Mutating a helical minibinder against a sugar fermentation stimulation protein

The surface covered by the binder was made mostly of loops, with a few strand residues and the start of the target's chain. It belonged to a sugar fermentation stimulation protein from Enterobacterales, and the sequence used may represent a single domain. All structures and binding outcomes described here came from a model, and none was measured.

Target sequence: MTKEAILNESISELSGYSSLKSEVKYGAERSRIDFMLQADSRPDCYIEVKSVTLAENEQGYFPDAVTERGQKHLRELMSVAAEGQRAVIFFAVLHSAITRFSPARHIDEKYAQLLSEAQQRGVEILAYKAEISAEGMALKKSLPVTL

Starting binder, 94 residues: HSPKMQAKIDLANEILSIFEVIIGEKYSKARLNRAEEGINYVLRNYFTKKEAKLLMKKVAKFFNVMRSKEEGGKKARGRAALEEFRAVADRILQ

Predicted complex (target, then binder):
């Protein structure tokens, strides 16, 4: 689903690449990133995808519980950026009522701190609304992110 | 109930609405397959593995009815499968 959205350029920020790899190993060991995009004249783009299902009013939140693994992924993305490659964390927002996204500081304060730090270090933060319908699932539009 | 429980309730209601749309309009096999795949994806993200398995079984029953070549009584059978999904969802979400 997210892979197909990237391939058909539904995510404007991730357009213009000629190849996509899934489940890409990064670093010396066992770090695995969801996707990597490549094009001859551009740095490699590493993308982690997180599904957002928690809504409080119209605000979408991630994570829905303390997530050491999510914190590790943010540190890995910061390493990607430090090495001069493009690093992206992509929030697929699945709840139909959500109109905006923020990290869930009230659930995982460390994750929220790391997300802010990641942005400062050059990690791009994207959030897109994903909707289901009788036609299937589609990414509809970008959502504002407030840190 | 908690924000997590509310999200599950909202999703279940959205799925029921999708079933209603599909019952009311003739869909090709390809369109039905895409709808089922989308529903199953969100179920796996919102519910536990055990809960999702139970719900997906009822989703599969609904879509098997709608894919069937047997046109007589299809609308009624589709609605019956819809109600089976509702019953499972209600039990899970008490």
């Amino acid at each position: 689903m997210t892979k197909e959205a990237i391939l058909n350029e539904s995510i404007s920020e991730l357009s213009g690449y000629s190849s996509l790899k899934s489940e890409v190993k990064y670093g010396a060991e066992r770090s695995r990133i969801d996707f990597m995009l490549q094009a001859d004249s551009r740095p490699d783009c590493y993308i982690e995808v997180k599904s957002v299902t928690l809504a409080e009013n119209e605000q979408g939140y991630f994570p829905d519980a303390v997530t050491e693994r999510g914190q590790k992924h943010l540190r890995e993305l910061m390493s990607v950026a430090a090495e001069g490659q493009r690093a992206v964390i992509f929030f697929a927002v699945l709840h139909s009522a959500i109109t905006r996204f923020s990290p869930a500081r009230h659930i995982d304060e460390k994750y929220a701190q790391l997300l802010s730090e990641a942005q400062q270090r050059g990690v791009e933060i994207l959030a897109y609304k994903a909707e289901i319908s009788a036609e299937g699932m589609a990414l509809k539009k970008s959502l504002p992110v407030t840190l | 109930h908690s924000p997590k429980m509310q999200a599950k309730i909202d999703l279940a209601n959205e799925i029921l609405s999708i079933f209603e749309v599909i019952i009311g309009e003739k869909y090709s096999k390809a369109r039905l397959n895409r709808a089922e795949e989308g529903i199953n994806y969100v179920l796996r993200n919102y519910f536990t593995k055990k809960e999702a398995k139970l719900l997906m079984k009822k989703v599969a029953k609904f879509f098997n009815v709608m894919r069937s070549k047997e046109e007589g009584g299809k609308k009624a059978r589709g609605r019956a499968a819809l109600e089976e999904f509702r019953a499972v969802a209600d039990r899970i979400l008490q």

The binder met this surface with its first two helices and the loop between them. On the first helix, Pro3 and Lys4 lay against target Glu56 and Asp64, while Ile18, Val21 and Ile22 gathered around target Ala134. The second helix set Tyr41, Val42, Asn45 and Tyr46 around target Leu94. In each round, a script mutated the working design, meaning the best one found up to that point.

Round 1. The Tyr46Glu variant was predicted to associate with the target far less readily than the starting design. On the binder's second helix, Tyr46 had packed against target Thr53 and Leu94 and hydrogen-bonded to the backbone of His95. With glutamate there, the model could not place the binder reliably. A flexible, charged side chain was probably a poor substitute for a broad ring on this partly nonpolar patch. The mutation was dropped.

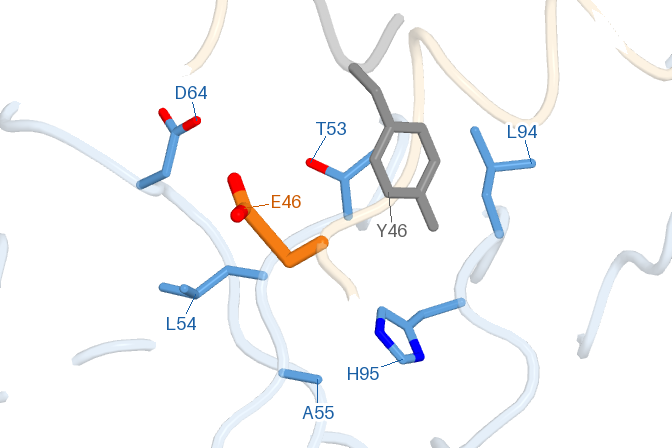
Tyr46Glu laid onto the earlier design's pose near target Thr53, Leu94 and His95, with the old side chain in gray, the new one in orange and target residues in blue. In every panel, a dashed line is a polar contact in that particular model; a bond that most other predictions lack is treated as absent in the text.

Round 2. The predicted effect of Asn45Gln on binding was positive. Asn45, on the second helix, had hydrogen-bonded to target Ser51 and rested on Leu94. Glutamine kept both interactions and also packed against Ser51. It carries the same amide on a chain one carbon longer, which plausibly let it fill more space without losing its polar partner. Gln45 entered the working design.

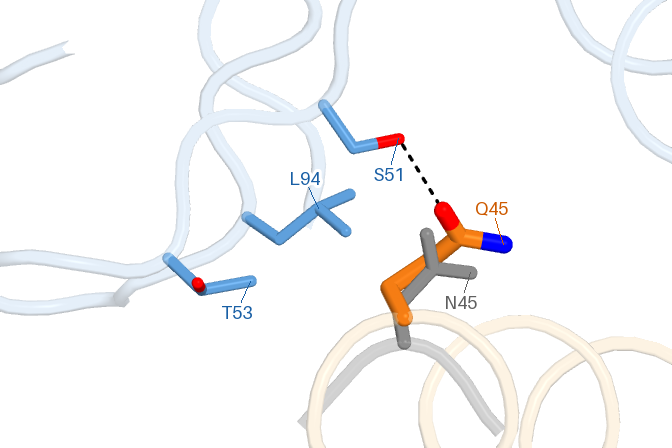
Asn45Gln beside target Ser51, Thr53 and Leu94.

Round 3. For this binder, Ile22Asp+Arg44His was expected to hinder binding severely. Ile22 on the first helix had packed against target Ala134, whereas Arg44 on the second had only grazed target Thr2. The variant had no dependable docked structure. Putting a carboxylate against alanine's methyl group seemed the likelier problem, but neither mutation was tested alone, so the blame could not be assigned. Both were discarded.

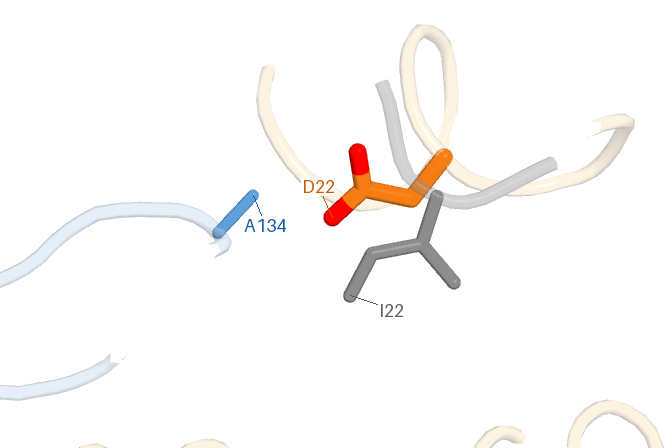
Ile22Asp laid onto the earlier design's pose, next to target Ala134.

Round 4. Following Ile18Tyr, computed affinity fell far below that of the working design. Ile18, on the first helix, had lain across target Ile132, Ser133 and Ala134, and with tyrosine no convincing complex emerged. The site probably depended on the size and shape of isoleucine, with little room for a long, rigid ring ending in a hydroxyl. Ile18 stayed.

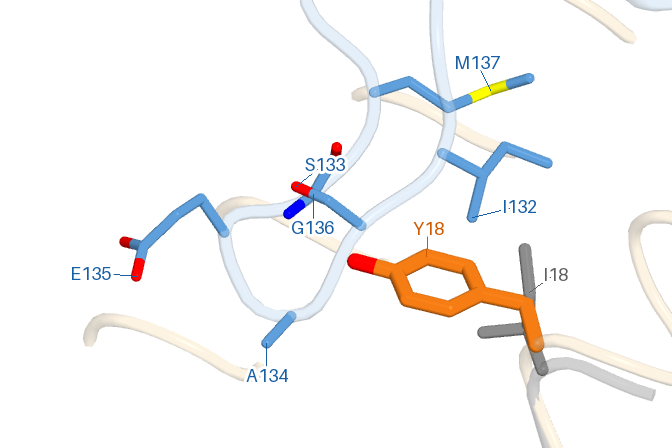
Ile18Tyr against the target stretch from Ile132 to Met137.

Round 5. The variant carrying Ala7Ile was modelled as binding much less readily than the working design. Ala7, on the first helix, had made only slight contact with target Thr53 and His95. Isoleucine packed on His95, as did binder Leu11 and Tyr46, and Tyr46 gained a hydrogen bond to the backbone of target Leu94. However, binder Lys4 lost a salt bridge to target Asp64, and Gln45 lost both its hydrogen bond and its packing with target Ser51. The larger side chain seemed to have won local contact by shifting the binder off other partners, and it was rejected.

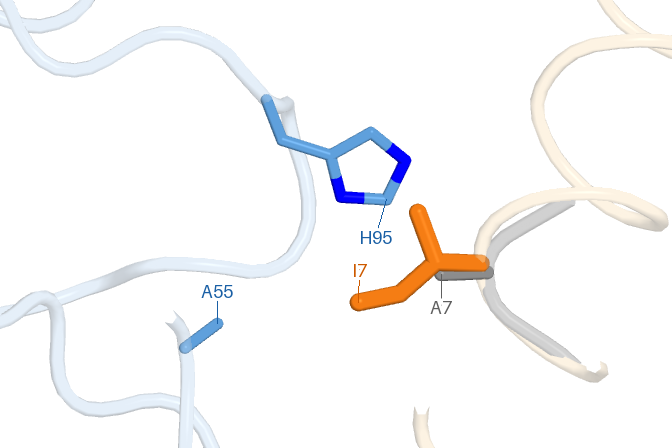
Ala7Ile near target Ala55 and His95, with the old binder laid onto the new pose.

Round 6. Pro3Tyr had a negative effect on predicted binding. In the working design, Pro3 sat at the start of the first helix and brushed target Leu54 and Ala55. Tyrosine packed against Leu54 and Glu56, so the contacts did not explain the decline. Proline often suits the first turn of a helix, and its rigidity may have mattered more than the added surface. Pro3 was retained.

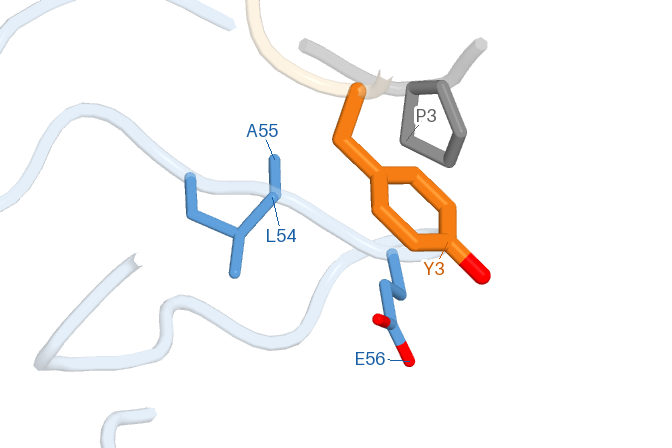
Pro3Tyr alongside target Leu54, Ala55 and Glu56.

Round 7. Ile18Ser+Ala35Phe greatly hindered binding in the model. Ile18 had covered target Ile132 through Ala134, and Ala35 had met Ala134 from the second helix. The double mutant could not be docked with confidence. Serine would remove nonpolar surface on one side of Ala134, while phenylalanine would add bulk on another. Either might have been enough to spoil the fit, and neither was kept.

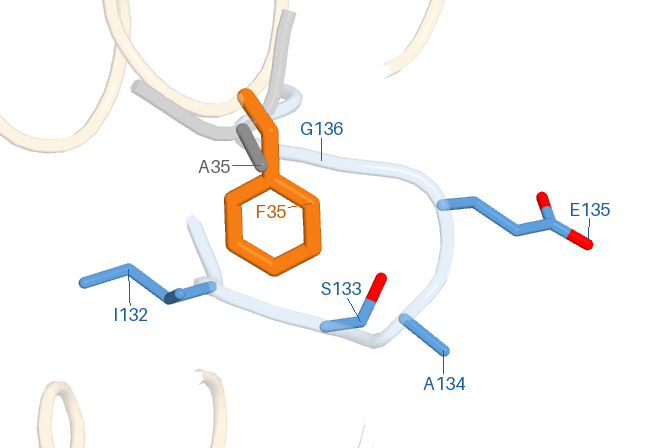
Ala35Phe facing the target stretch from Ile132 to Gly136.

Round 8. Predicted affinity decreased sharply following Ala35Ile. The close contact between binder Ala35 and target Ala134 gave way to a complex too uncertain to interpret. This time position 35 had changed alone, which suggested that the second helix passed too near the target loop to accept a large side chain, even a nonpolar one. That reading also fitted the phenylalanine variant of round 7. The working design kept Ala35.

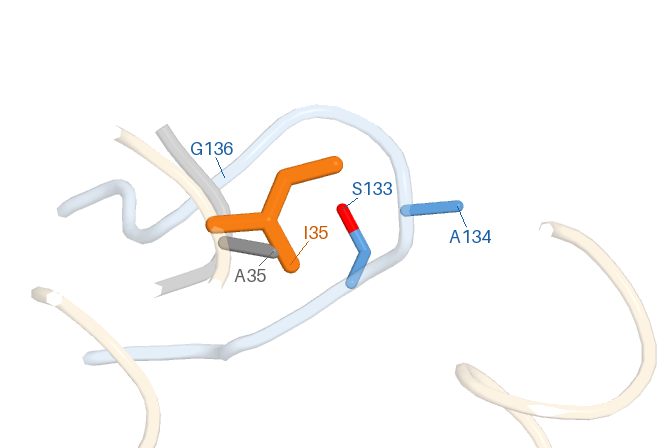
Ala35Ile near target Ser133, Ala134 and Gly136.

Round 9. The Gly38Ala+Tyr46Phe variant was predicted to associate more readily than the working design. Gly38, on the second helix, had scarcely reached target Ile132 and Met137, whereas alanine packed on both and on Gly136. Tyr46 had packed only on target Thr53 in the working design's model, and phenylalanine lay against Thr53, Leu94 and His95. The new methyl group may have filled a small gap and steadied the helix, and the ring may have settled better without its hydroxyl. Their separate contributions were unknown, and both mutations were carried forward.

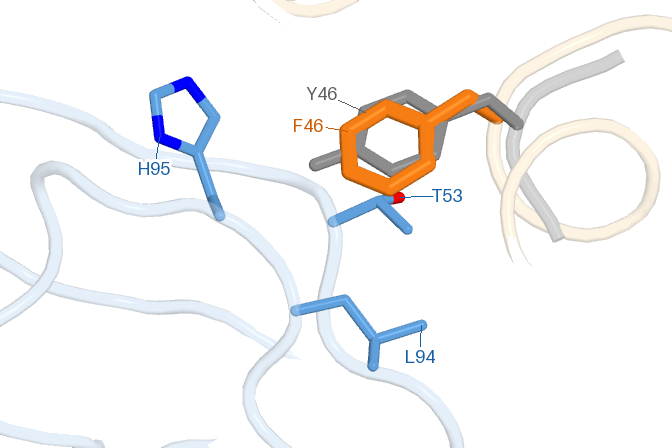
Tyr46Phe with target Thr53, Leu94 and His95.

Round 10. The computed effect of Glu37Asp on binding was about neutral. Glu37, on the second helix, had only skimmed target Thr2, and aspartate did the same. Shortening a peripheral side chain while keeping its charge apparently changed little that mattered. The working design remained as it was.

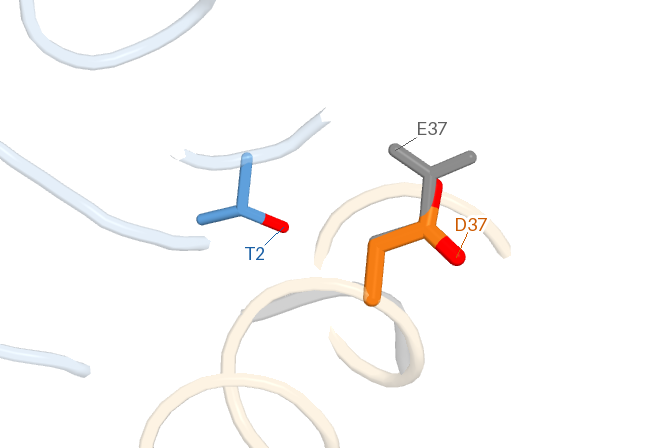
Glu37Asp near target Thr2.

Round 11. For this binder, Ala38Gly+Phe46Ile was predicted to be a major hindrance to binding. Glycine gave up alanine's packing on target Ile132, Gly136 and Met137. Isoleucine at position 46 still reached target Thr53, but no longer packed on Leu94 or His95. Binder Tyr41 also lost its packing on target Thr2 and Ile6 and a hydrogen bond to Ser51. Both mutations thinned the contact along the second helix, so this round could not separate their costs. Neither was adopted.

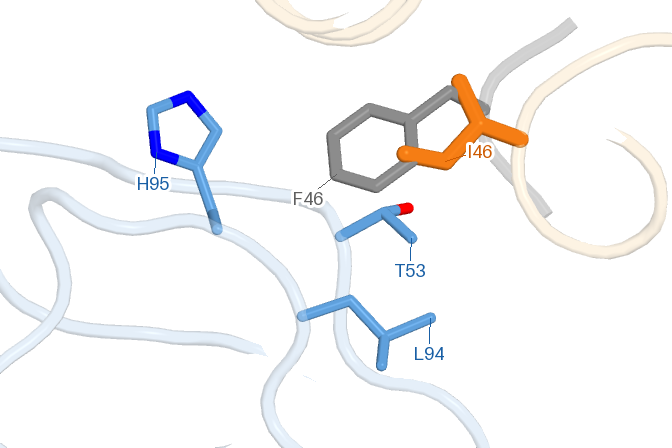
Phe46Ile beside target Thr53, Leu94 and His95.

Round 12. When Ala7Ile was tried on the current working design, modelled affinity decreased steeply. Where alanine had lightly touched target Thr53 and His95, isoleucine packed on Leu54, Ala55 and His95. Binder Tyr41, meanwhile, lost its contacts with target Thr2, Ile6 and Ser51. The losses differed from those of round 5, but in both backgrounds extra bulk at position 7 appeared to disturb the seating of the second helix. Ala7 was kept.

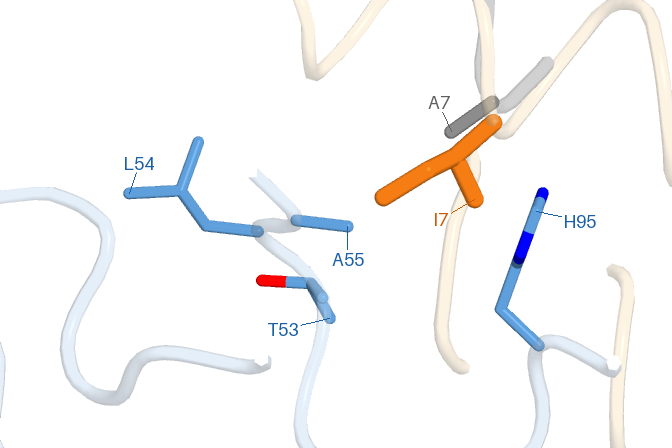
Ala7Ile among target Thr53, Leu54, Ala55 and His95.

Round 13. With Phe46Ile alone, the binder was expected to associate far less readily than the working design. Phenylalanine had packed on target Thr53, Leu94 and His95, but isoleucine only grazed the first two. Binder Tyr41 gained contact with target Met1 while losing Thr2 and Ile6, and the salt bridge from binder Lys4 to target Asp64 disappeared. This mutation was therefore sufficient for a large predicted loss even with Ala38 present. Since glutamate had also fared badly, position 46 seemed to need the reach and flat face of an aromatic ring, and Phe46 stayed.

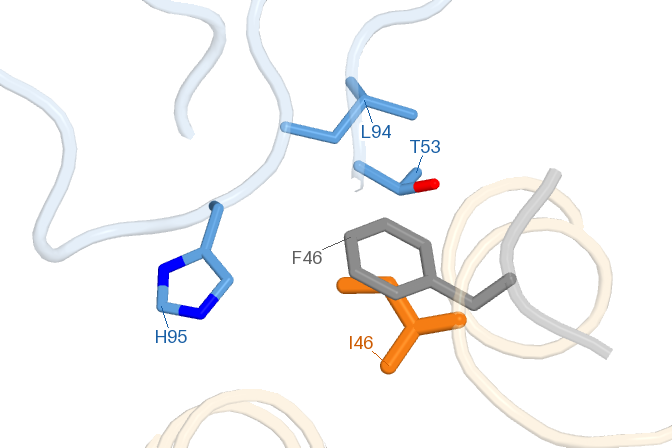
Phe46Ile as a single mutation, with target Thr53, Leu94 and His95.

Round 14. The effect of Asp10Phe on binding was predicted to be positive. Asp10, on the first helix, had hardly contacted target His95, whereas phenylalanine spread across His95, Ser96 and Ala97. Binder Glu14 traded its packing on target Ile132 for a hydrogen bond to Ser96, and Lys4 packed on target Asp64, although Tyr41 lost its hydrogen bond to target Ser51. The ring probably covered loop surface that the short, charged aspartate had left unused. Phe10 joined the working design.

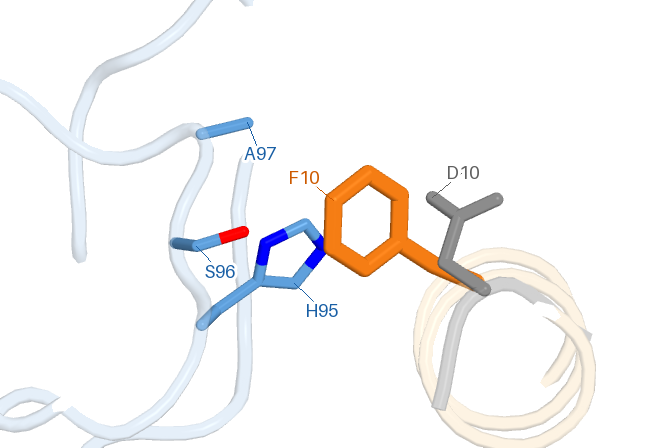
Asp10Phe against target His95, Ser96 and Ala97.

Round 15. Ala7Val strongly hindered predicted binding. Valine turned alanine's glancing contact with target His95 into packing, but binder Pro3 came away from target Glu56, Glu14 lost its hydrogen bond to target Ser96, and Gln45 stopped packing on target Ser51. Like isoleucine, valine branches next to the backbone and favors helices less than alanine does. Even this modest enlargement seemed more than the site could accommodate, and it was set aside.

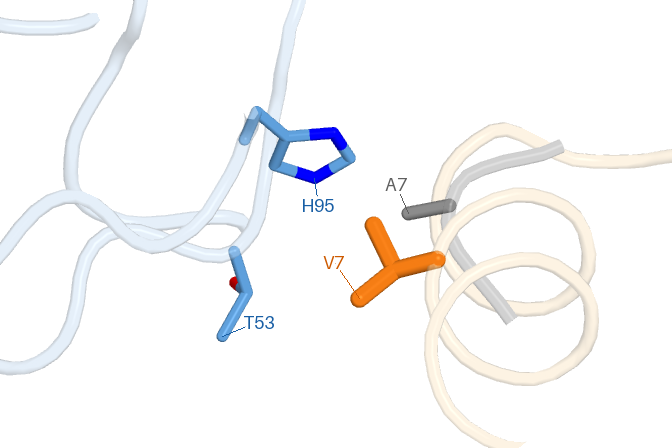
Ala7Val near target Thr53 and His95.

Round 16. Relative to the working design, expected affinity decreased following Pro3Lys. Proline had packed on target Glu56, and lysine did likewise, with no salt bridge appearing despite the opposite charges. The contacts offered no clear explanation. As with tyrosine in round 6, losing proline's constraint at the start of the helix was a possible cause. The mutation was not kept.

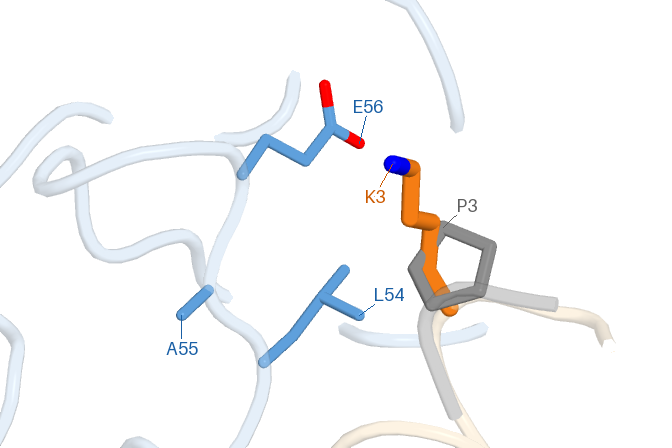
Pro3Lys beside target Leu54, Ala55 and Glu56.

The best design overall was the one reached in round 14, carrying Asp10Phe+Gly38Ala+Asn45Gln+Tyr46Phe. It was predicted to bind far better than the starting design, and its interface was modelled with confidence.

Final binder: HSPKMQAKIFLANEILSIFEVIIGEKYSKARLNRAEEAINYVLRQFFTKKEAKLLMKKVAKFFNVMRSKEEGGKKARGRAALEEFRAVADRILQ

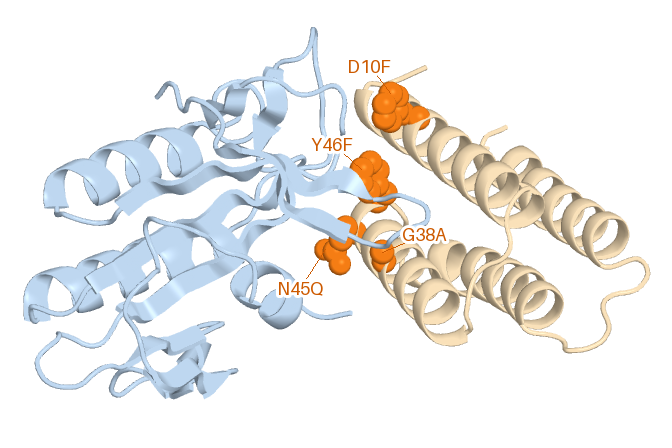
The whole final complex, with the target in pale blue, the binder in pale orange and the side chains that differ from the start as orange spheres.

Taken together, the predictions favored aromatic rings around the target segment from Leu94 to Ala97, with binder Phe46 on Thr53, Leu94 and His95, and Phe10 on His95 through Ala97. Binder Tyr41 and Val42 completed the cover of Leu94, though neither was varied. At position 45, glutamine was preferred to asparagine as a partner for target Ser51.

Around target Ile132 to Met137, the predictions favored closely fitted nonpolar side chains: isoleucine at binder position 18 and alanine at 35. Ile22 and Ala38 suited the same pattern, but were tested only in paired mutations. Binder Val21 and Tyr27 also packed on target Ala134, and Tyr27 and Arg31 made polar contacts with target Glu135, all of them untested.

The predictions argued against larger branched side chains at binder positions 7 and 35, tyrosine at 18, glutamate or isoleucine at 46, and, less strongly, tyrosine or lysine in place of Pro3. Added bulk paid off in the model where there appeared to be room for it, as at position 10, and was costly where it came at the expense of contacts elsewhere in the interface.